Researcher: The target is a bacterial DUF4242 domain-containing protein: MFITIEHQIHDSAGFQQCAERVFPLPEALHVHQFLPAEDLSRAVCLYEAPSIDRLRDYLDPLLGQTSTQRYFPVAEAHAIGLPMQQLA

The starting antibody Fv, numbered sequentially along each chain, is: VH: QVQLQQSGPRLVRPSQTLSLTCAISGDSLKIFLASWSWIRQSPSRGLEWLGRTFYASDWHNDYAVSVKSRITVNPDTSRNQFTLQLNSVTPEDTALYYCARYAVPIDGQPRPGIDYWGQGTLVTVSS VL: QSALTQPASVSGSPGQSITISCTGTSSDVEDPRAVNWYQQHPDKAPKVLLYEVSKRASGVSSRFSGSKSGNTASLTISGLQAEDQADYHCSSRGTDTFLVFGGGTKLTVL

This is the structural model for those sequences.
């Protein structure tokens, strides 16, 4: 499923260092977009994952010291510009 | 196409400061999820990461513990370049010095860690 | 001592397969899944071959493959060619240092 993440970033340098540790992603998780604000105070990501819980369980421990993540599922039937699905 | 072009003196005397410059073309120094590193190579130690600068709303640095007391890496956004300064050098600092870009891998186009290297500068530290 | 241990040299004949090992300690390596491999020809800067253990960089032949078992990553070159004669370096993220490298392996072809 496609999942949007809104990152509210309170430690910009720490966020970059933590983001380096996000990779490699587990095989079931894929990131398609990373859209940071110019001041890096926030960012929006598009992920593909089996569930929000699987994605949150991976990302929150790695990023939670430097940002607050909010997850919501994409309404795929109404979405424009979704990438091709990854083959697992 | 991204290119990293190094410049600086090749001979430095002991106790002096080693200074090198890396000029970037084909991309901006101010890119999120990338960092700009100095790496050196010697026969006795192989490749050794020294430090980096990166932009995350402001400029930040990260240095190897072994050189942390002597190193400075500075960005220069107006010239799209970054510099290495290594103070109080000894003959053990003799090495081939590289600048490099580290990029975080993201789906789509793979960004495979250190994706661009400068041409290298052999710096000799001797009397 | 390097945080990652590689053999100093490896040799093989054209057409053979060879494997180069890269072994880290758990105390010096932050994430063994983040192993990269670099090829370096004489008088040239290194260039990335593999990242994230087994993923090939753009333009890298499928003759180059990577794997990991425990704390040891491996680079395998199949169908060995004269142009493969080079130094090979492994790298990972370190616990106290952003990047750590192996000591390098000199591959000799014939």
């Amino acid at each position: 499923m496609f999942i949007t993440i809104e990152h509210q970033i309170h430690d910009s340098a720490g966020f970059q260092q933590c983001a380096e540790r996000v990779f490699p992603l587990p095989e079931a998780l894929h990131v398609h977009q990373f859209l940071p604000a110019e001041d890096l105070s926030r960012a929006v990501c598009l992920y593909e994952a089996p569930s929000i819980d699987r994605l949150r369980d991976y990302l929150d421990p790695l990023l939670g010291q430097t940002s607050t993540q909010r997850y919501f599922p994409v309404a795929e039937a109404h979405a424009i510009g979704l990438p091709m699905q990854q083959l697992a | 196409q991204v290119q990293l072009q190094q410049s600086g003196p090749r001979l430095v005397r002991p106790s002096q400061t080693l200074s090198l410059t890396c000029a970037i073309s084909g991309d901006s120094l101010k890119i999120f999820l990338a960092s700009w590193s100095w790496i050196r190579q010697s026969p006795s130690r192989g490749l050794e990461w020294l430090g980096r600068t990166f932009y995350a709303s402001d400029w930040h640095n990260d240095y190897a513990v072994s050189v942390k007391s002597r190193i400075t890496v500075n960005p220069d956004t107006s010239r799209n370049q970054f510099t290495l300064q290594l103070n109080s050098v000894t003959p053990e600092d003799t090495a081939l010095y590289y600048c490099a870009r580290y990029a975080v891998p993201i789906d789509g186009q793979p960004r495979p860690g250190i994706d661009y290297w400068g041409q290298g500068t052999l710096v000799t530290v001797s009397s | 001592q390097s945080a990652l241990t590689q053999p100093a040299s490896v040799s093989g004949s054209p057409g053979q397969s060879i494997t180069i090992s890269c072994t880290g300690t758990s105390s010096d390596v932050e994430d063994p899944r983040a192993v990269n491999w670099y090829q370096q020809h004489p008088d040239k800067a290194p260039k990335v071959l593999l990242y994230e253990v087994s993923k090939r960089a753009s333009g890298v032949s499928s003759r180059f493959s990577g794997s990991k078992s425990g704390n040891t990553a491996s680079l395998t070159i199949s169908g060995l060619q004269a142009e493969d004669q080079a130094d090979y370096h492994c790298s990972s993220r370190g616990t106290d240092t952003f990047l750590v490298f192996g000591g390098g392996t000199k591959l000799t072809v014939l």

Modeller: The structures and binding effects, however plausible, are all predicted rather than measured.

Researcher: The first trial changes heavy phenylalanine 32 to asparagine and heavy arginine 52 to tyrosine. What happens?

Modeller: The variant is predicted to bind worse. In the parent sequence, heavy Phe32 in CDR-H1 rests against target Pro36 and Leu40, while heavy Arg52 in CDR-H2 forms a salt bridge with target Glu20. No reliable pose emerges for the variant, but losing either the nonpolar ring or the positive charge could be costly.

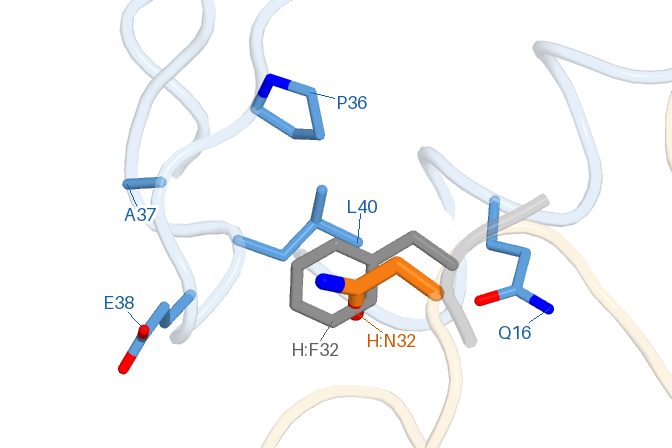
Heavy phenylalanine 32 to asparagine, with the old side chain gray, the new one orange, and target residues including Pro36 and Leu40 blue. The close-ups each come from a single predicted structure, whose polar contacts are dashed; the description keeps to bonds found in a majority of the models.

Researcher: What about heavy arginine 52 to aspartate with heavy serine 57 to alanine?

Modeller: Predicted binding is far worse. The pose is uncertain, but aspartate would put a negative charge near target Glu20, and alanine lacks the hydroxyl with which heavy Ser57 hydrogen-bonds to target Ser12.

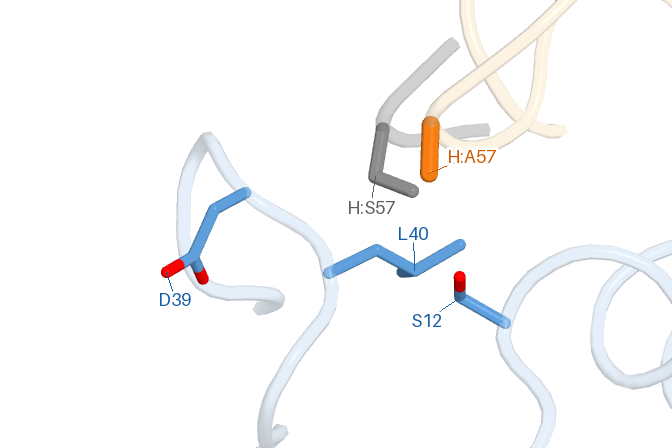
Heavy serine 57 to alanine, with target Ser12, Asp39 and Leu40.

Researcher: And heavy valine 104 to proline, in CDR-H3?

Modeller: It is predicted to bind about the same, so the parent sequence stays. Valine lies against target Glu20 and Phe23, whereas proline makes no lasting contact. Heavy Pro110 now reaches target Phe23 and Val31, which may compensate.

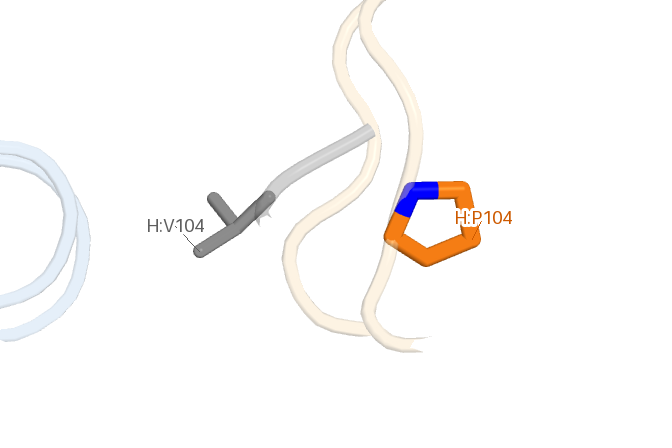
Heavy valine 104 to proline, with the old binder laid onto the new pose and no target residue near enough to draw.

Researcher: How do heavy leucine 33 to phenylalanine and heavy arginine 52 to phenylalanine fare?

Modeller: That design is predicted to bind worse. Heavy Leu33 touches target Gln16 and Phe34, and the larger ring adds target Phe15 and Ala19. However, heavy Phe52 offers no steady contact in place of the salt bridge. Heavy Ala34 also loses its backbone hydrogen bond to target Gln16, and light Glu30 its packing against target Arg21. These losses seem to outweigh the added packing.

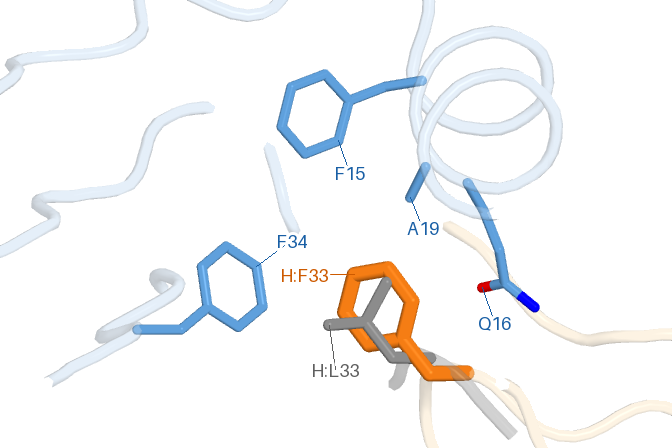
Heavy leucine 33 to phenylalanine, with target Phe15, Gln16, Ala19 and Phe34.

Researcher: What follows from heavy phenylalanine 54 to serine and heavy aspartate 107 to tryptophan?

Modeller: Worse binding is predicted, without a dependable pose. Heavy Phe54 lies across Ala13, Gln16 and Gln17 on a helical stretch of the target, and serine is probably too small to cover them. Heavy Asp107 sits against target Val31, where tryptophan may not fit.

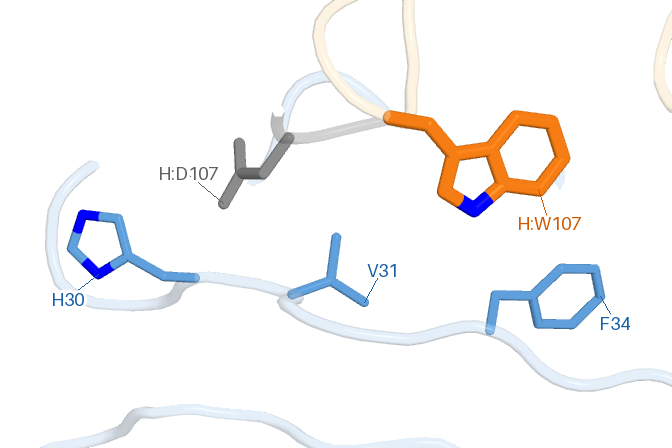
Heavy aspartate 107 to tryptophan, with target His30, Val31 and Phe34.

Researcher: Within CDR-H2, what about heavy phenylalanine 54 to lysine and heavy alanine 56 to phenylalanine?

Modeller: Predicted binding is essentially unchanged, and neither is kept. Lysine retains only target Gln16, while heavy Phe56 extends alanine's contact with target Ser12 to Ile9, Phe15, Gln16 and Leu40. Heavy Leu33 trades target Phe34 for Ala19, Glu20 and Phe23, heavy Phe32 leaves target Leu40, and light Phe98 leaves target Glu20. The gains and losses may cancel.

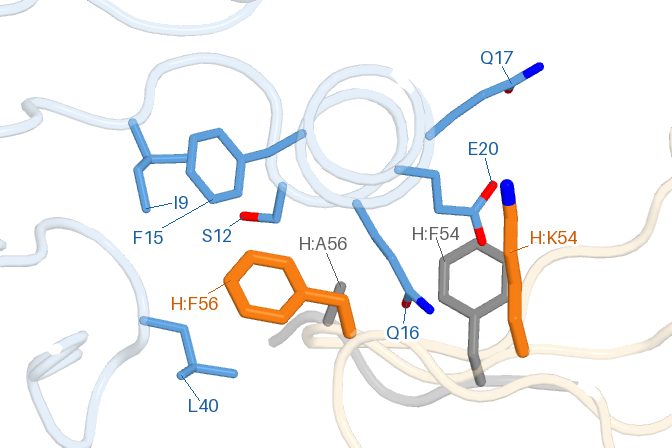
Heavy alanine 56 to phenylalanine and phenylalanine 54 to lysine, with target residues including Ser12, Phe15 and Gln16.

Researcher: And heavy phenylalanine 54 to leucine with heavy serine 57 to glycine?

Modeller: This variant is predicted to bind worse, and its placement is unclear. Leucine may cover the target helix less well than a flat ring, while glycine removes the hydroxyl that bonds to target Ser12 and could loosen the loop.

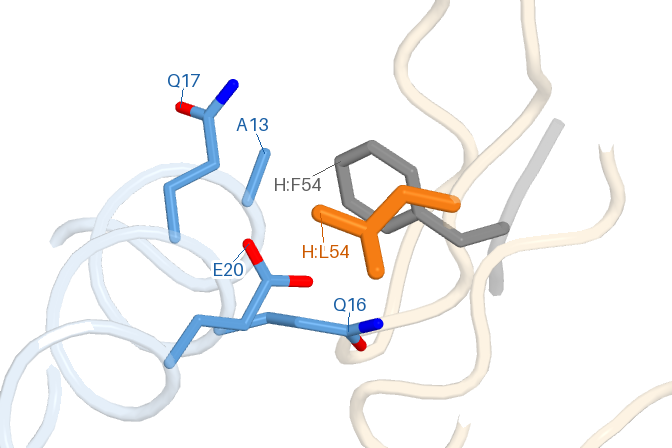
Heavy phenylalanine 54 to leucine, with the variant laid onto the earlier design's pose beside target Ala13, Gln16, Gln17 and Glu20.

Researcher: What do heavy serine 35 to leucine and light phenylalanine 98 to leucine do?

Modeller: They make predicted binding worse. Heavy Ser35 only grazes target Gln16, and light Phe98 in CDR-L3 rests on target Glu20. Crowding at the first site or reduced packing at the second is plausible, though there is no trustworthy pose to check.

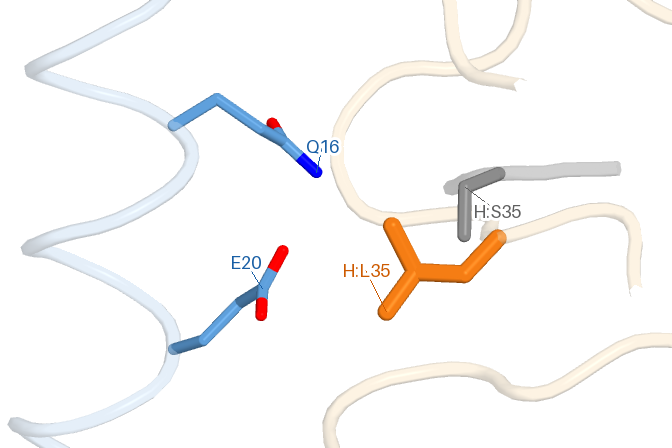
Heavy serine 35 to leucine, with target Gln16 and Glu20.

Researcher: How about heavy leucine 33 to glutamate and heavy alanine 56 to tyrosine?

Modeller: The design is predicted to bind far worse, with no settled pose. Glutamate might bury a charge where leucine meets target Gln16 and Phe34, and tyrosine adds considerable bulk beside target Ser12. The trial cannot separate these effects.

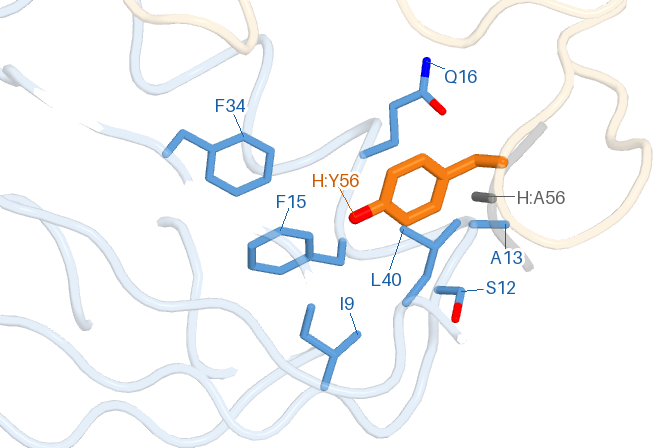
Heavy alanine 56 to tyrosine, with target residues including Ser12, Phe15 and Gln16.

Researcher: What happens with heavy tryptophan 59 to phenylalanine, in CDR-H2?

Modeller: It is predicted to bind better and becomes the parent sequence. Neither ring makes steady contact with the target, but heavy Ala56 gains a backbone hydrogen bond to target Ser12. The smaller ring may let the loop settle more favorably against the helix.

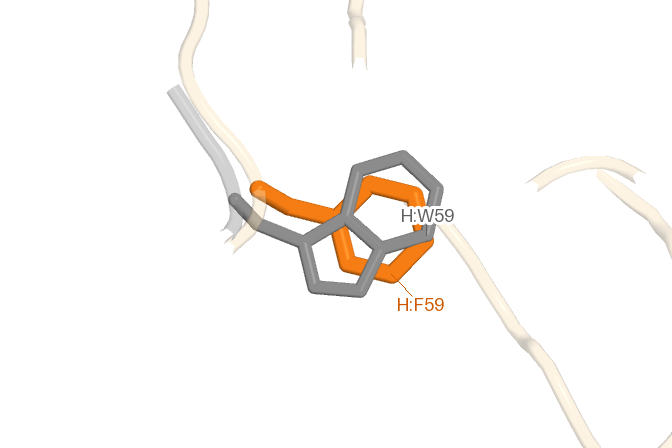
Heavy tryptophan 59 to phenylalanine, with no target residue near enough to draw.

Researcher: And heavy tyrosine 55 to tryptophan, in the same loop?

Modeller: Binding is predicted to stay about level, so tyrosine remains. It only brushes target Gln16, and tryptophan only brushes target Gln16 and Leu40, suggesting that neither ring contributes much directly.

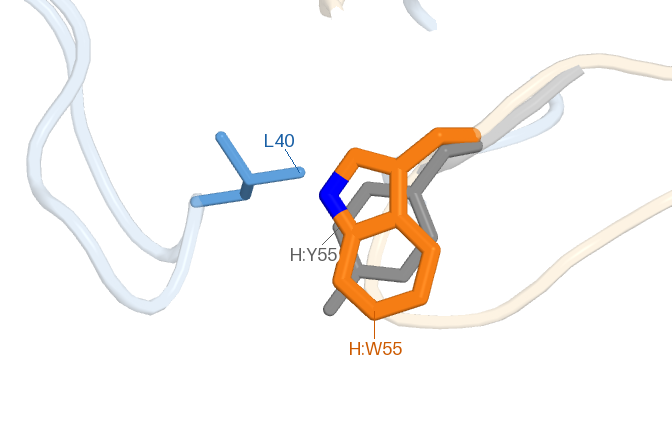
Heavy tyrosine 55 to tryptophan, with target Leu40.

Researcher: What about heavy histidine 60 to valine with light arginine 93 to isoleucine?

Modeller: Better binding is predicted, and both enter the parent sequence. Valine keeps histidine's contact with target Ala13. In CDR-L3, isoleucine replaces arginine's hydrogen bonds to the backbone of target Glu20 and Phe23 with packing against Glu20 and Arg21.

Nearby, light Gly94 gains a backbone hydrogen bond to target Arg21, while light Glu30 loses its salt bridge and packing there. Light Arg33 exchanges packing on target Pro24 for a hydrogen bond to target Tyr58, and light Glu52 reaches target Phe23. This trial alone cannot credit either substitution.

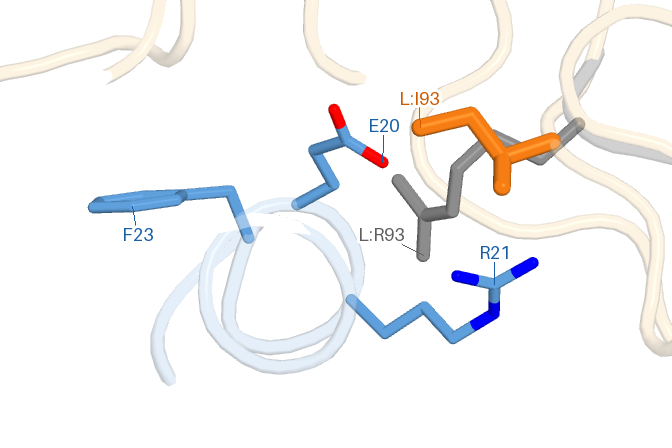
Light arginine 93 to isoleucine, with target Glu20, Arg21 and Phe23.

Researcher: How do heavy phenylalanine 54 to tyrosine and heavy valine 104 to arginine fare?

Modeller: The variant is predicted to bind far worse and cannot be placed with confidence. Tyrosine adds a hydroxyl where the ring meets the target helix, and arginine brings a long, charged chain to valine's spot by target Glu20 and Phe23. Either could disrupt close packing.

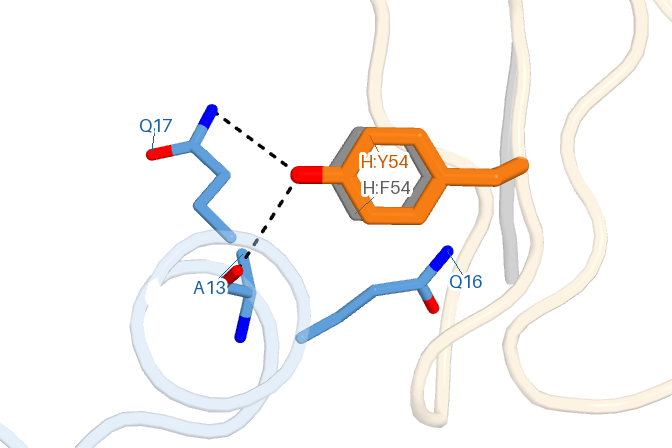
Heavy phenylalanine 54 to tyrosine, with target Ala13, Gln16 and Gln17.

Researcher: And heavy isoleucine 31 to threonine with heavy serine 57 to glycine?

Modeller: Predicted binding is worse. Heavy position 31 has no lasting target contact with either residue. Heavy Ser57, however, hydrogen-bonds to target Ser12 and the backbone of target Asp39, whereas glycine merely skims target Leu40. Heavy Phe32 also leaves target Phe15, light Glu52 leaves target Phe23, and heavy Leu33 loses a backbone hydrogen bond to target Gln16. The missing serine hydroxyl is a plausible cause, though it is not isolated.

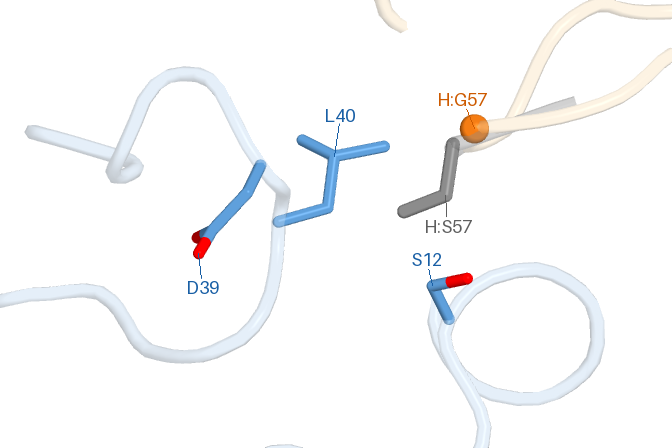
Heavy serine 57 to glycine, with target Ser12, Asp39 and Leu40.

Researcher: What does changing light isoleucine 93 to arginine do by itself?

Modeller: This reversion is predicted to bind worse. Arginine hydrogen-bonds to the backbone of target Phe23, light Glu30 regains its salt bridge and packing with target Arg21, and heavy Phe32 reaches target Gln16. Isoleucine's packing disappears, along with the contacts that light Arg33, Glu52 and Gly94 had gained. That arrangement appears the more valuable in this background.

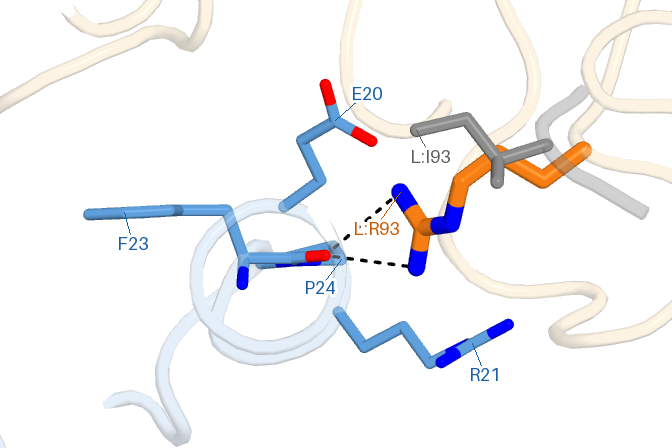
Light isoleucine 93 to arginine, with target Glu20, Arg21, Phe23 and Pro24.

Researcher: And heavy leucine 33 to glutamine together with light isoleucine 93 to arginine?

Modeller: That design is predicted to bind better, and both substitutions are carried forward. Glutamine keeps leucine's contact with target Phe34 but loses the packing and backbone hydrogen bond with target Gln16. Light Arg93 bonds to the backbone of target Glu20 and Phe23, and the surrounding contacts shift much as with the reversion alone. Since that reversion is unfavorable by itself, the gain points to glutamine. A neutral polar side chain may suit a partly exposed site, but the contacts do not clearly explain it.

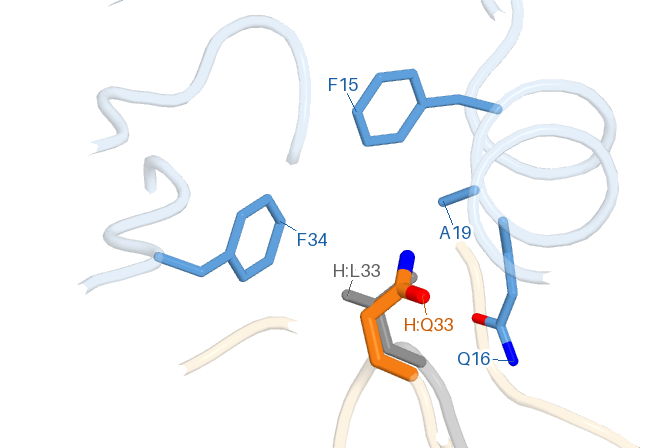
Heavy leucine 33 to glutamine, with target Phe15, Gln16, Ala19 and Phe34.

Researcher: What about heavy valine 60 to histidine and heavy aspartate 107 to glutamine?

Modeller: Far worse binding is predicted. Histidine still touches target Ala13, but heavy Ala56 loses its backbone hydrogen bond to target Ser12. Aspartate lightly touches the target strand at His32, Gln33 and Phe34, while glutamine has no steady contact. These modest changes do not fully account for so large a drop, and either substitution could be responsible.

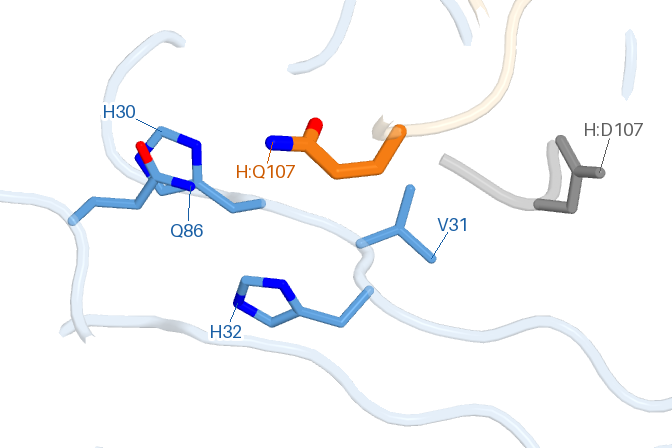
Heavy aspartate 107 to glutamine, with the old binder laid onto the new pose beside target His30, Val31, His32 and Gln86.

Researcher: Which design is best overall?

Modeller: The one carrying heavy leucine 33 to glutamine, tryptophan 59 to phenylalanine and histidine 60 to valine, with the original light chain. It is predicted to bind far better than the start, with moderate confidence in the interface.

Its sequence is: VH: QVQLQQSGPRLVRPSQTLSLTCAISGDSLKIFQASWSWIRQSPSRGLEWLGRTFYASDFVNDYAVSVKSRITVNPDTSRNQFTLQLNSVTPEDTALYYCARYAVPIDGQPRPGIDYWGQGTLVTVSS VL: QSALTQPASVSGSPGQSITISCTGTSSDVEDPRAVNWYQQHPDKAPKVLLYEVSKRASGVSSRFSGSKSGNTASLTISGLQAEDQADYHCSSRGTDTFLVFGGGTKLTVL

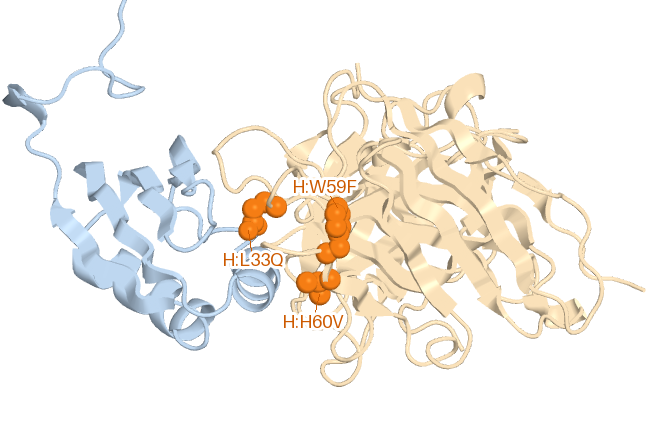
The whole final complex, with the target pale blue, the binder pale orange and side chains that differ from the start as orange spheres.

Researcher: What does this target want from a binder?

Modeller: The predictions favor nonpolar packing supported by well-placed polar groups. Heavy Phe32 covers target Phe15, Phe34, Pro36 and Leu40, heavy Phe54 lies along the helix, and heavy Val104, Pro105 and Ile106 gather around target Phe23. Heavy Arg52 supplies a positive charge for target Glu20, and heavy Ser57 a hydroxyl for target Ser12 and Asp39. Light Glu30 pairs with target Arg21, while light Arg33 and Arg93 bond to the target backbone, although isoleucine is preferred at light 93 when heavy 33 is leucine.

They also favor neutral glutamine at heavy 33 and the smaller aromatic ring at heavy 59, with less direct support for valine at heavy 60. They discourage replacing heavy Arg52, Phe54, Ser57 or Asp107, placing an acid at heavy 33 or 52, or putting arginine at heavy 104, though all these warnings rest on paired substitutions. Larger rings that simply touch more of the target bring no predicted gain in these trials.